Engineer: The site mixes lysines and arginines with exposed phenylalanines, so a binder has to deal with charge and oily surface side by side. The target is a RelE/StbE family addiction module toxin from the Parcubacteria group, and the binder is an antibody Fv.

Target: MRYLITEEGLKTFKLLPKSIQKRILNKLDFIFENDNPLNFAKKLNYFEYGEYRMRIGDYRASFDVKKNVAYFLKFGHRKDIYK

Starting design: VH: EVQLVQSGAEVKKPGESLKISCKGSGYDSNQPWSGWVRQMPGKGLEWMGMIDRVDSDTRYSPSFQGQVTISADKSITTAYLQWSSLKASDTAMYYCARSGDEPGGGVFDPWGQGTLVTVSS VL: DIVMTQTPLSSPVTLGQPASISCRSSQSLLDDDGDILLSWLQQRPGQPPRLLIYKASNRYSGVPDRFSGSGAGTDFTLKISRVEAEDVGVYYCMQGVEEPYTFGGGTKVEIK

Folding the sequences together gives this model.
């Protein structure tokens, strides 16, 4: 499974500090080199922010999965992404 | 199956440095966090801190902040706990344990066998 | 810090009889996803801790069904329906919702 950051995801991703952006990308690269990347994710019950969520430190990333590709829709601090 | 194997027992004198290790055998796990727990002789469990082996995000209990260093190697299979200057009060059993999706909470499994550290003059 | 208070400190039990261990937290253990981040650990004599129950009530793989966890909010219970000789040891509750993670003081289960 590979991943992509959507245009919607980039809007919130680019608001994060640059050091956090780099940390997130490094962690996502590690996770998606894994045989089962969804083991790192929680399935959400019909959230407008996507089917799945990952935790990366104090940050959250939500995504949909289609045809074995993860499409990242939103990034944020756990206090902010809840909305 | 992930197994955690810790380095062997240590007998040290006050003022000496020490680095103990915790090596994991299962690479593909959703458990990137390696935690360290102290158990003083005859006492309960104390969480010391943890490291995300993927990105090196390191968290310390306030009681241990500045007292120890938690680190991991580049291969992300091994985590370390180290002291620059041991005290007699550091005599304890030290466990490592792994957890998954953890910055808001923790479920620790598996646990290492423990490393007994004895510090006496 | 979240204070975890276990009772009793010692639980001598006749073989085959039930045991019940209480854990109370100084604040809610509910995380931002609605999960209750309370674990129960068993430490047999001379062994490392092992996970029994996670998220208050979920039995970990390979744990016998005589172990059950319950509770919500700040009050949690571990029950052993029929104590066996292999159940001797110290049991800890642990919260994983807020750093520093904290443990209860432990409950020693022993056969009388």

Analyst: Every structure and binding outcome here is computed rather than measured. H: and L: mark the heavy and light chains, target residues have no prefix, and numbering is sequential along each chain. Each round starts from the reference, the best design so far.

Engineer: L:D31F with L:D33Y in CDR-L1: good idea or bad?

Analyst: Bad; predicted binding drops sharply. L:D31 grazes R55, while L:D33 rests against K42 and salt-bridges R53. The variant has no reliable pose, so lost charge pairing is only a plausible cause.

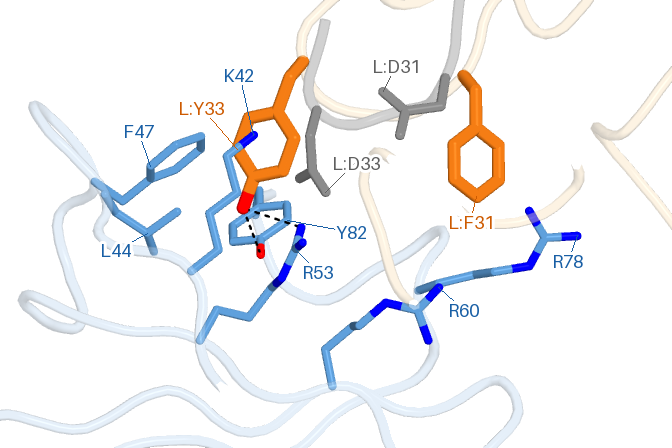
L:D31F and L:D33Y near K42, R53 and R60, with old side chains gray, new ones orange and target residues blue. Only one of the repeated predictions is pictured each time, with dashes for its possible hydrogen bonds; the text follows the consensus of the predictions, so the two can differ.

Engineer: Do H:D28P and H:N30P in CDR-H1 improve or spoil binding?

Analyst: Neither, by prediction, so the reference stays. Position 28 has no stable contact either way, and the contact from position 30 to N39 merely lightens.

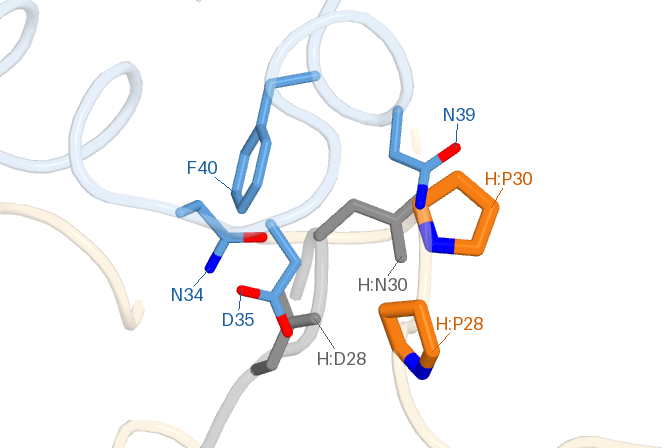
H:D28P and H:N30P near N34, N39 and F40.

Engineer: Are H:N30S and H:P32I, in the same loop, tolerated?

Analyst: Yes, and predicted affinity even improves, so both carry forward. Serine keeps the N39 contact and adds F40, while isoleucine lies against K27, which proline only brushed. A closer fit may explain it, but neither mutation is tested alone.

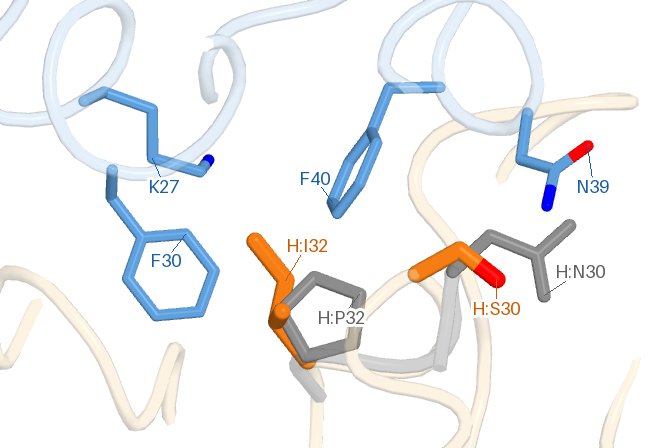
H:N30S and H:P32I near K27, N39 and F40.

Engineer: Claim: H:S30Y plus H:E102I in CDR-H3 matches the reference. True or false?

Analyst: False; modelled binding is worse. Tyrosine keeps F40 but loses N39. Isoleucine retains contact with F40, A41 and K42 and adds R55, but gives up the glutamate's salt bridge to R53. L:D32 picks up R53, apparently without making up the losses.

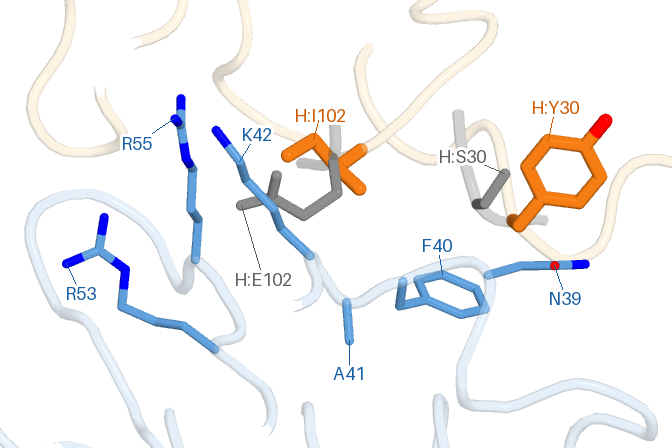
H:S30Y and H:E102I near N39, F40, R53 and R55.

Engineer: H:I32D in CDR-H1 with H:G105E in CDR-H3: good move or bad?

Analyst: Bad; predicted binding falls steeply, and no dependable pose emerges. In the reference, H:I32 leans on K27 and H:G105 skims R55. Losing the nonpolar contact could matter, though this round cannot separate the mutations.

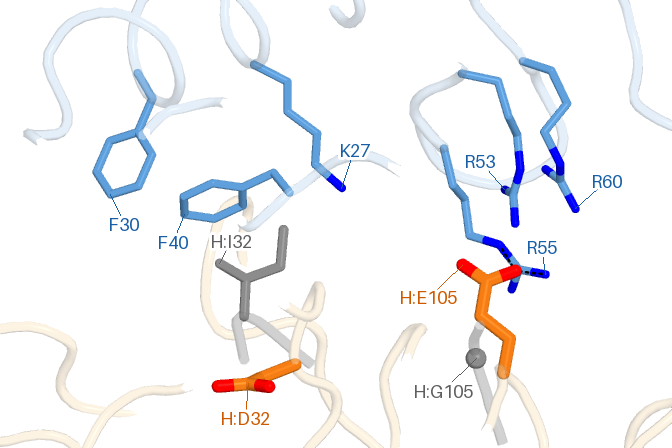
H:I32D and H:G105E near K27, R53, R55 and R60.

Engineer: Do L:D33E and L:D35Y in CDR-L1 help or hurt?

Analyst: They hurt predicted binding. The longer glutamate bridges K42, R55 and R60 as well as R53, and hydrogen-bonds to Y82. But tyrosine replaces the L:D35 salt bridge to K42 with a hydrogen bond and packing, and H:S30 loses F40. Those losses may outweigh the gains.

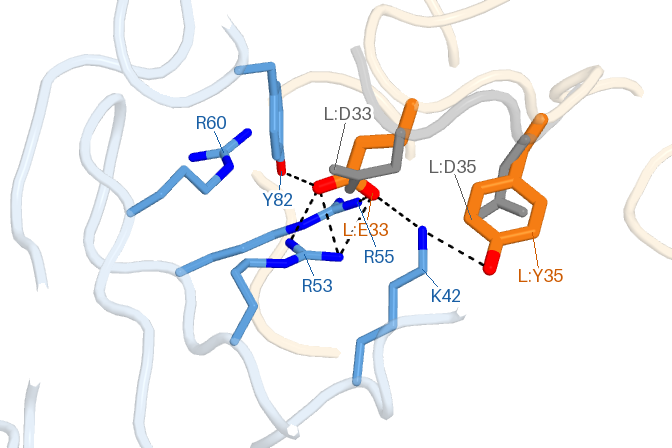
L:D33E and L:D35Y near K42, R53, R55, R60 and Y82.

Engineer: Can the design tolerate H:S29W in CDR-H1 with H:D55E in CDR-H2?

Analyst: No, much of the predicted affinity is lost. H:S29 hydrogen-bonds to N34 and H:D55 pairs with R23. Larger side chains may disrupt that spacing, but the variant cannot be placed with confidence.

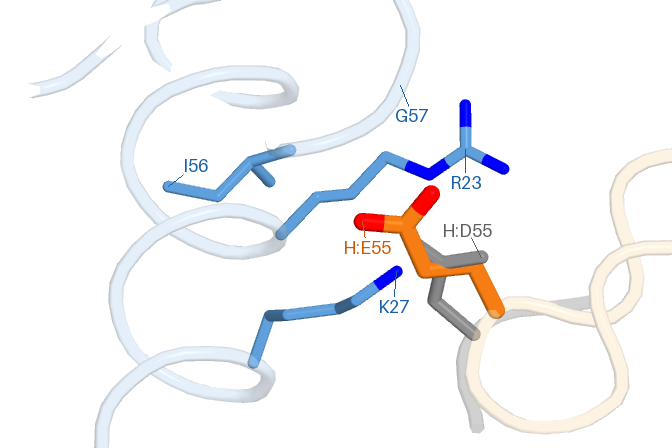
H:D55E near R23 and K27.

Engineer: True or false: H:P103Y with H:G105E in CDR-H3 leaves binding about equal.

Analyst: False; predicted binding improves, and both join the reference. Position 103 makes no lasting contact either way. H:E105 salt-bridges R53, R55 and R60 on the target's strands, where glycine only grazed R55. The pose shifts: H:W33 meets R55, H:D101 pairs with R53 and L:D33 meets Y82, while H:I32 leaves K27 and H:E102 leaves A41. An acid among arginines is a plausible, unisolated cause, and H:I32D now looks the likelier culprit earlier.

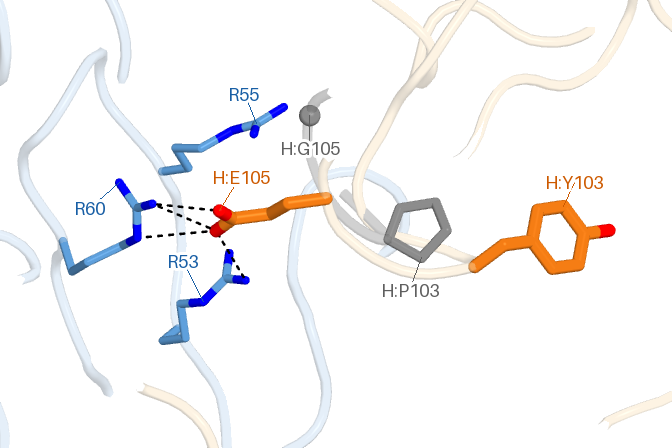
H:P103Y and H:G105E with R53, R55 and R60.

Engineer: H:D28K in CDR-H1 with H:F108Y in CDR-H3: good idea or bad?

Analyst: Bad; computed binding drops. Neither position holds a target contact before or after, so the contacts do not explain it.

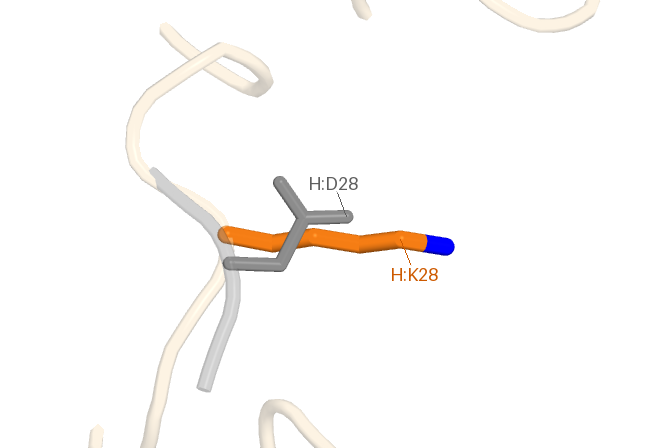
H:D28K, with no target residue close enough to draw.

Engineer: Do H:S29I and H:S30I in CDR-H1 improve or spoil things?

Analyst: They spoil predicted binding badly. Position 30 still touches N39 and F40, but position 29 loses its N34 hydrogen bond and most of its F40 contact. Isoleucine has no hydroxyl, which may be the trouble.

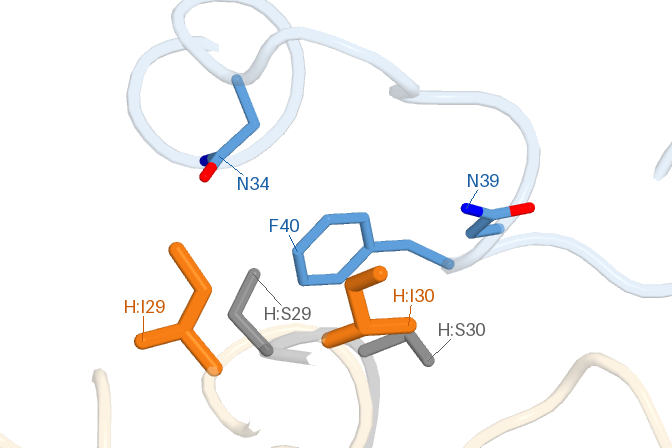
H:S29I and H:S30I near N34, N39 and F40.

Engineer: Are L:I36N in CDR-L1 and L:G96S in CDR-L3 tolerated?

Analyst: Yes, and expected affinity rises, so both are kept. Neither position engages the target before or after. Nearby, L:D33 trades K42 packing and its R53 bridge for backbone-mediated hydrogen bonds with N45, while L:D32 gains an R53 bridge and H:D101 loses its own. The effect seems indirect, perhaps through loop shape.

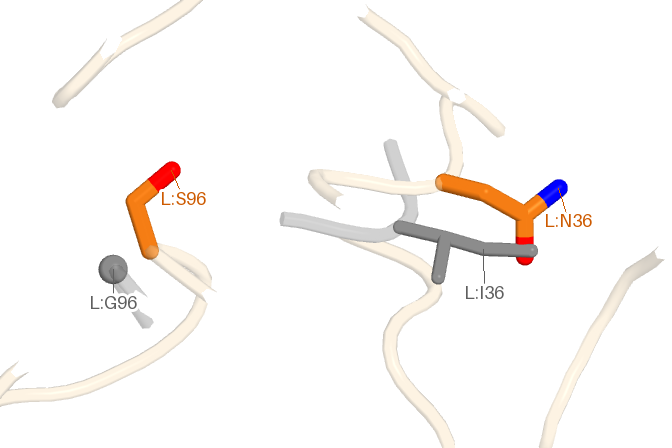
L:I36N and L:G96S, with no target residue in drawing range.

Engineer: Claim: H:W33Y in CDR-H1 with H:E102G in CDR-H3 binds about like the reference.

Analyst: True, as modelled, and the reference stays. Tyrosine preserves the aromatic contact with R55 and adds hydrogen bonds to K27 and R55, while H:D57 loses packing against R23. Position 102 only brushes N39 and A41 either way, so its acid appears dispensable here.

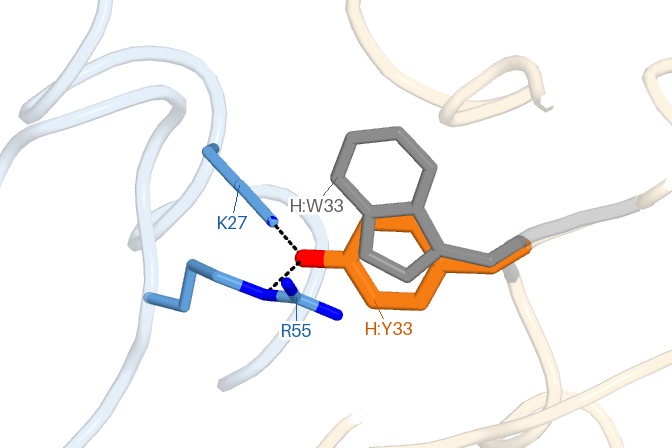
H:W33Y near K27 and R55.

Engineer: H:D57E in CDR-H2 with H:E105R in CDR-H3: good or bad?

Analyst: Bad; predicted binding plunges. Position 57 leaves its R23 salt bridge and approaches the negative D58. Position 105 loses its arginine bridges and sets a positive charge beside R55. The pose shifts, gaining K27 contacts but parting H:W33 from R55 and L:D32 from R53. Repulsion at either site could be responsible.

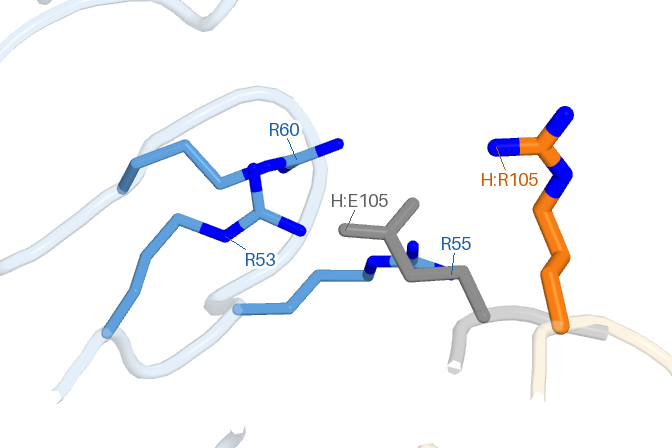
H:E105R near R53, R55 and R60.

Engineer: Do H:Y27A and H:S30R in CDR-H1 tend to help or harm?

Analyst: They harm modelled binding. Arginine keeps N39 and F40, and H:I32 regains K27, but alanine cannot make the tyrosine's hydrogen bond to N34, a possible cause.

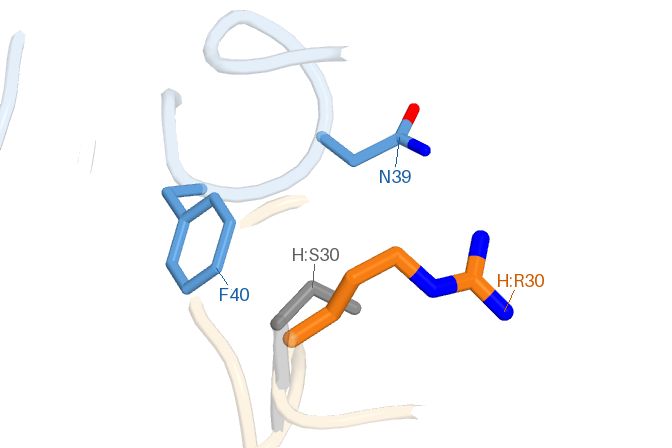
H:S30R near N39 and F40.

Engineer: Is H:S29R in CDR-H1 with H:D101L in CDR-H3 tolerated?

Analyst: No, predicted affinity falls a long way. Arginine keeps the N34 hydrogen bond and adds F30. Leucine extends the contact from R55 to A41, K42 and M54. However, H:E105 loses its R53 bridge and R55 packing, and H:D57 its R23 packing, suggesting that the added bulk disturbs more valuable contacts.

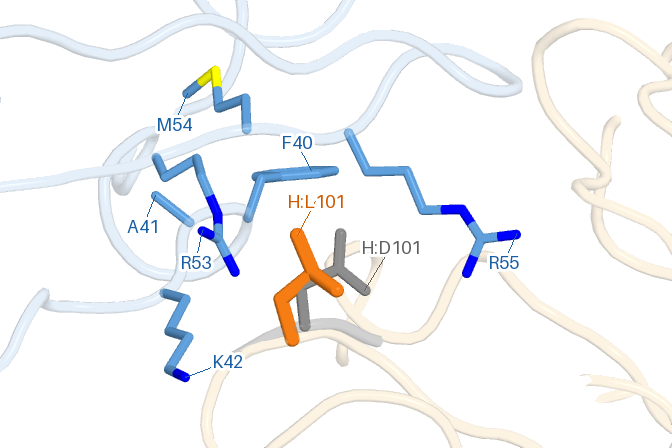
H:D101L near A41, K42, R53, M54 and R55.

Engineer: True or false: H:G104V in CDR-H3 with L:D35N in CDR-L1 equals the reference.

Analyst: False; it is predicted to bind far worse. L:D35 bridges K42 and hydrogen-bonds to N45, whereas neutral asparagine scarcely reaches K42. Valine just grazes R55, where glycine had no stable contact. The pose moves, and although L:D33 regains R53, H:E105 again loses its R53 bridge and R55 packing. Lost charge or lost loop flexibility could explain it.

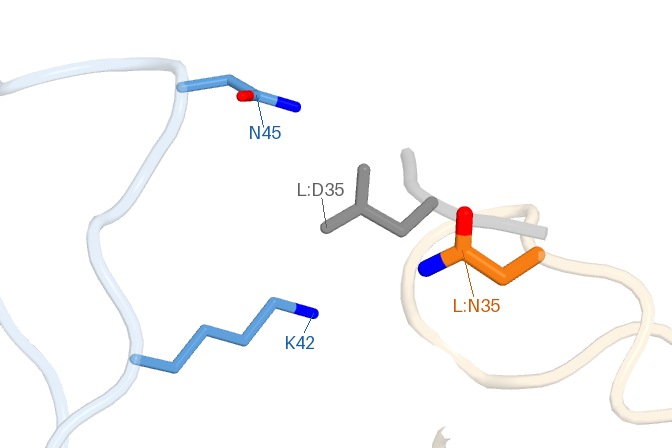
L:D35N near K42 and N45.

Engineer: Which design comes out best overall?

Analyst: The one carrying H:N30S, H:P32I, H:P103Y, H:G105E, L:I36N and L:G96S. It is predicted to bind far better than the start, with a confidently modelled interface.

Final design: VH: EVQLVQSGAEVKKPGESLKISCKGSGYDSSQIWSGWVRQMPGKGLEWMGMIDRVDSDTRYSPSFQGQVTISADKSITTAYLQWSSLKASDTAMYYCARSGDEYGEGVFDPWGQGTLVTVSS VL: DIVMTQTPLSSPVTLGQPASISCRSSQSLLDDDGDNLLSWLQQRPGQPPRLLIYKASNRYSGVPDRFSGSGAGTDFTLKISRVEAEDVGVYYCMQSVEEPYTFGGGTKVEIK

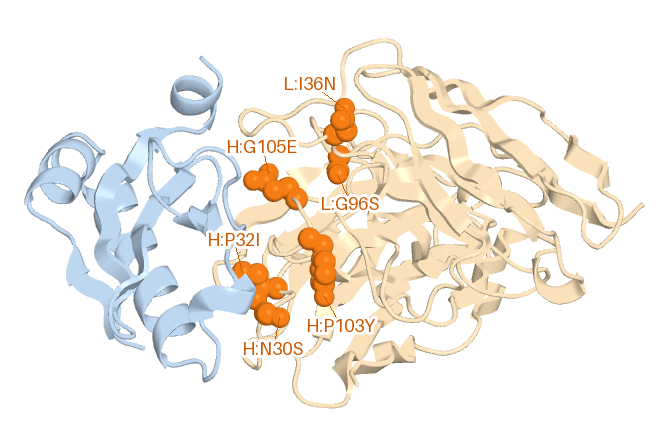
The final complex, with the target pale blue, the binder pale orange and side chains that differ from the start as orange spheres.

Engineer: What does this target want from a binder?

Analyst: The predictions favor well-placed acids: H:E105 among R53, R55 and R60, supported by L:D32 and L:E99; L:D31, L:D33 and L:D35 at K42; H:D52 at K27; and H:D55 and H:D57 at R23. H:R59 supplies the opposite charge for D58.

They also favor hydrogen-bonding H:Y27 and H:S29 at N34, a small H:S30 against N39 and F40, and an aromatic such as H:W33 on R55. Nonpolar H:I32 covers F40, while H:V54 and framework H:I76 cover F30.

Mutations come in pairs, so single-residue lessons are inferences. Still, the predictions disfavor stripping acids from CDR-L1, bringing like charges together, and adding bulk at H:S29 or H:S30, even when the contacts look richer.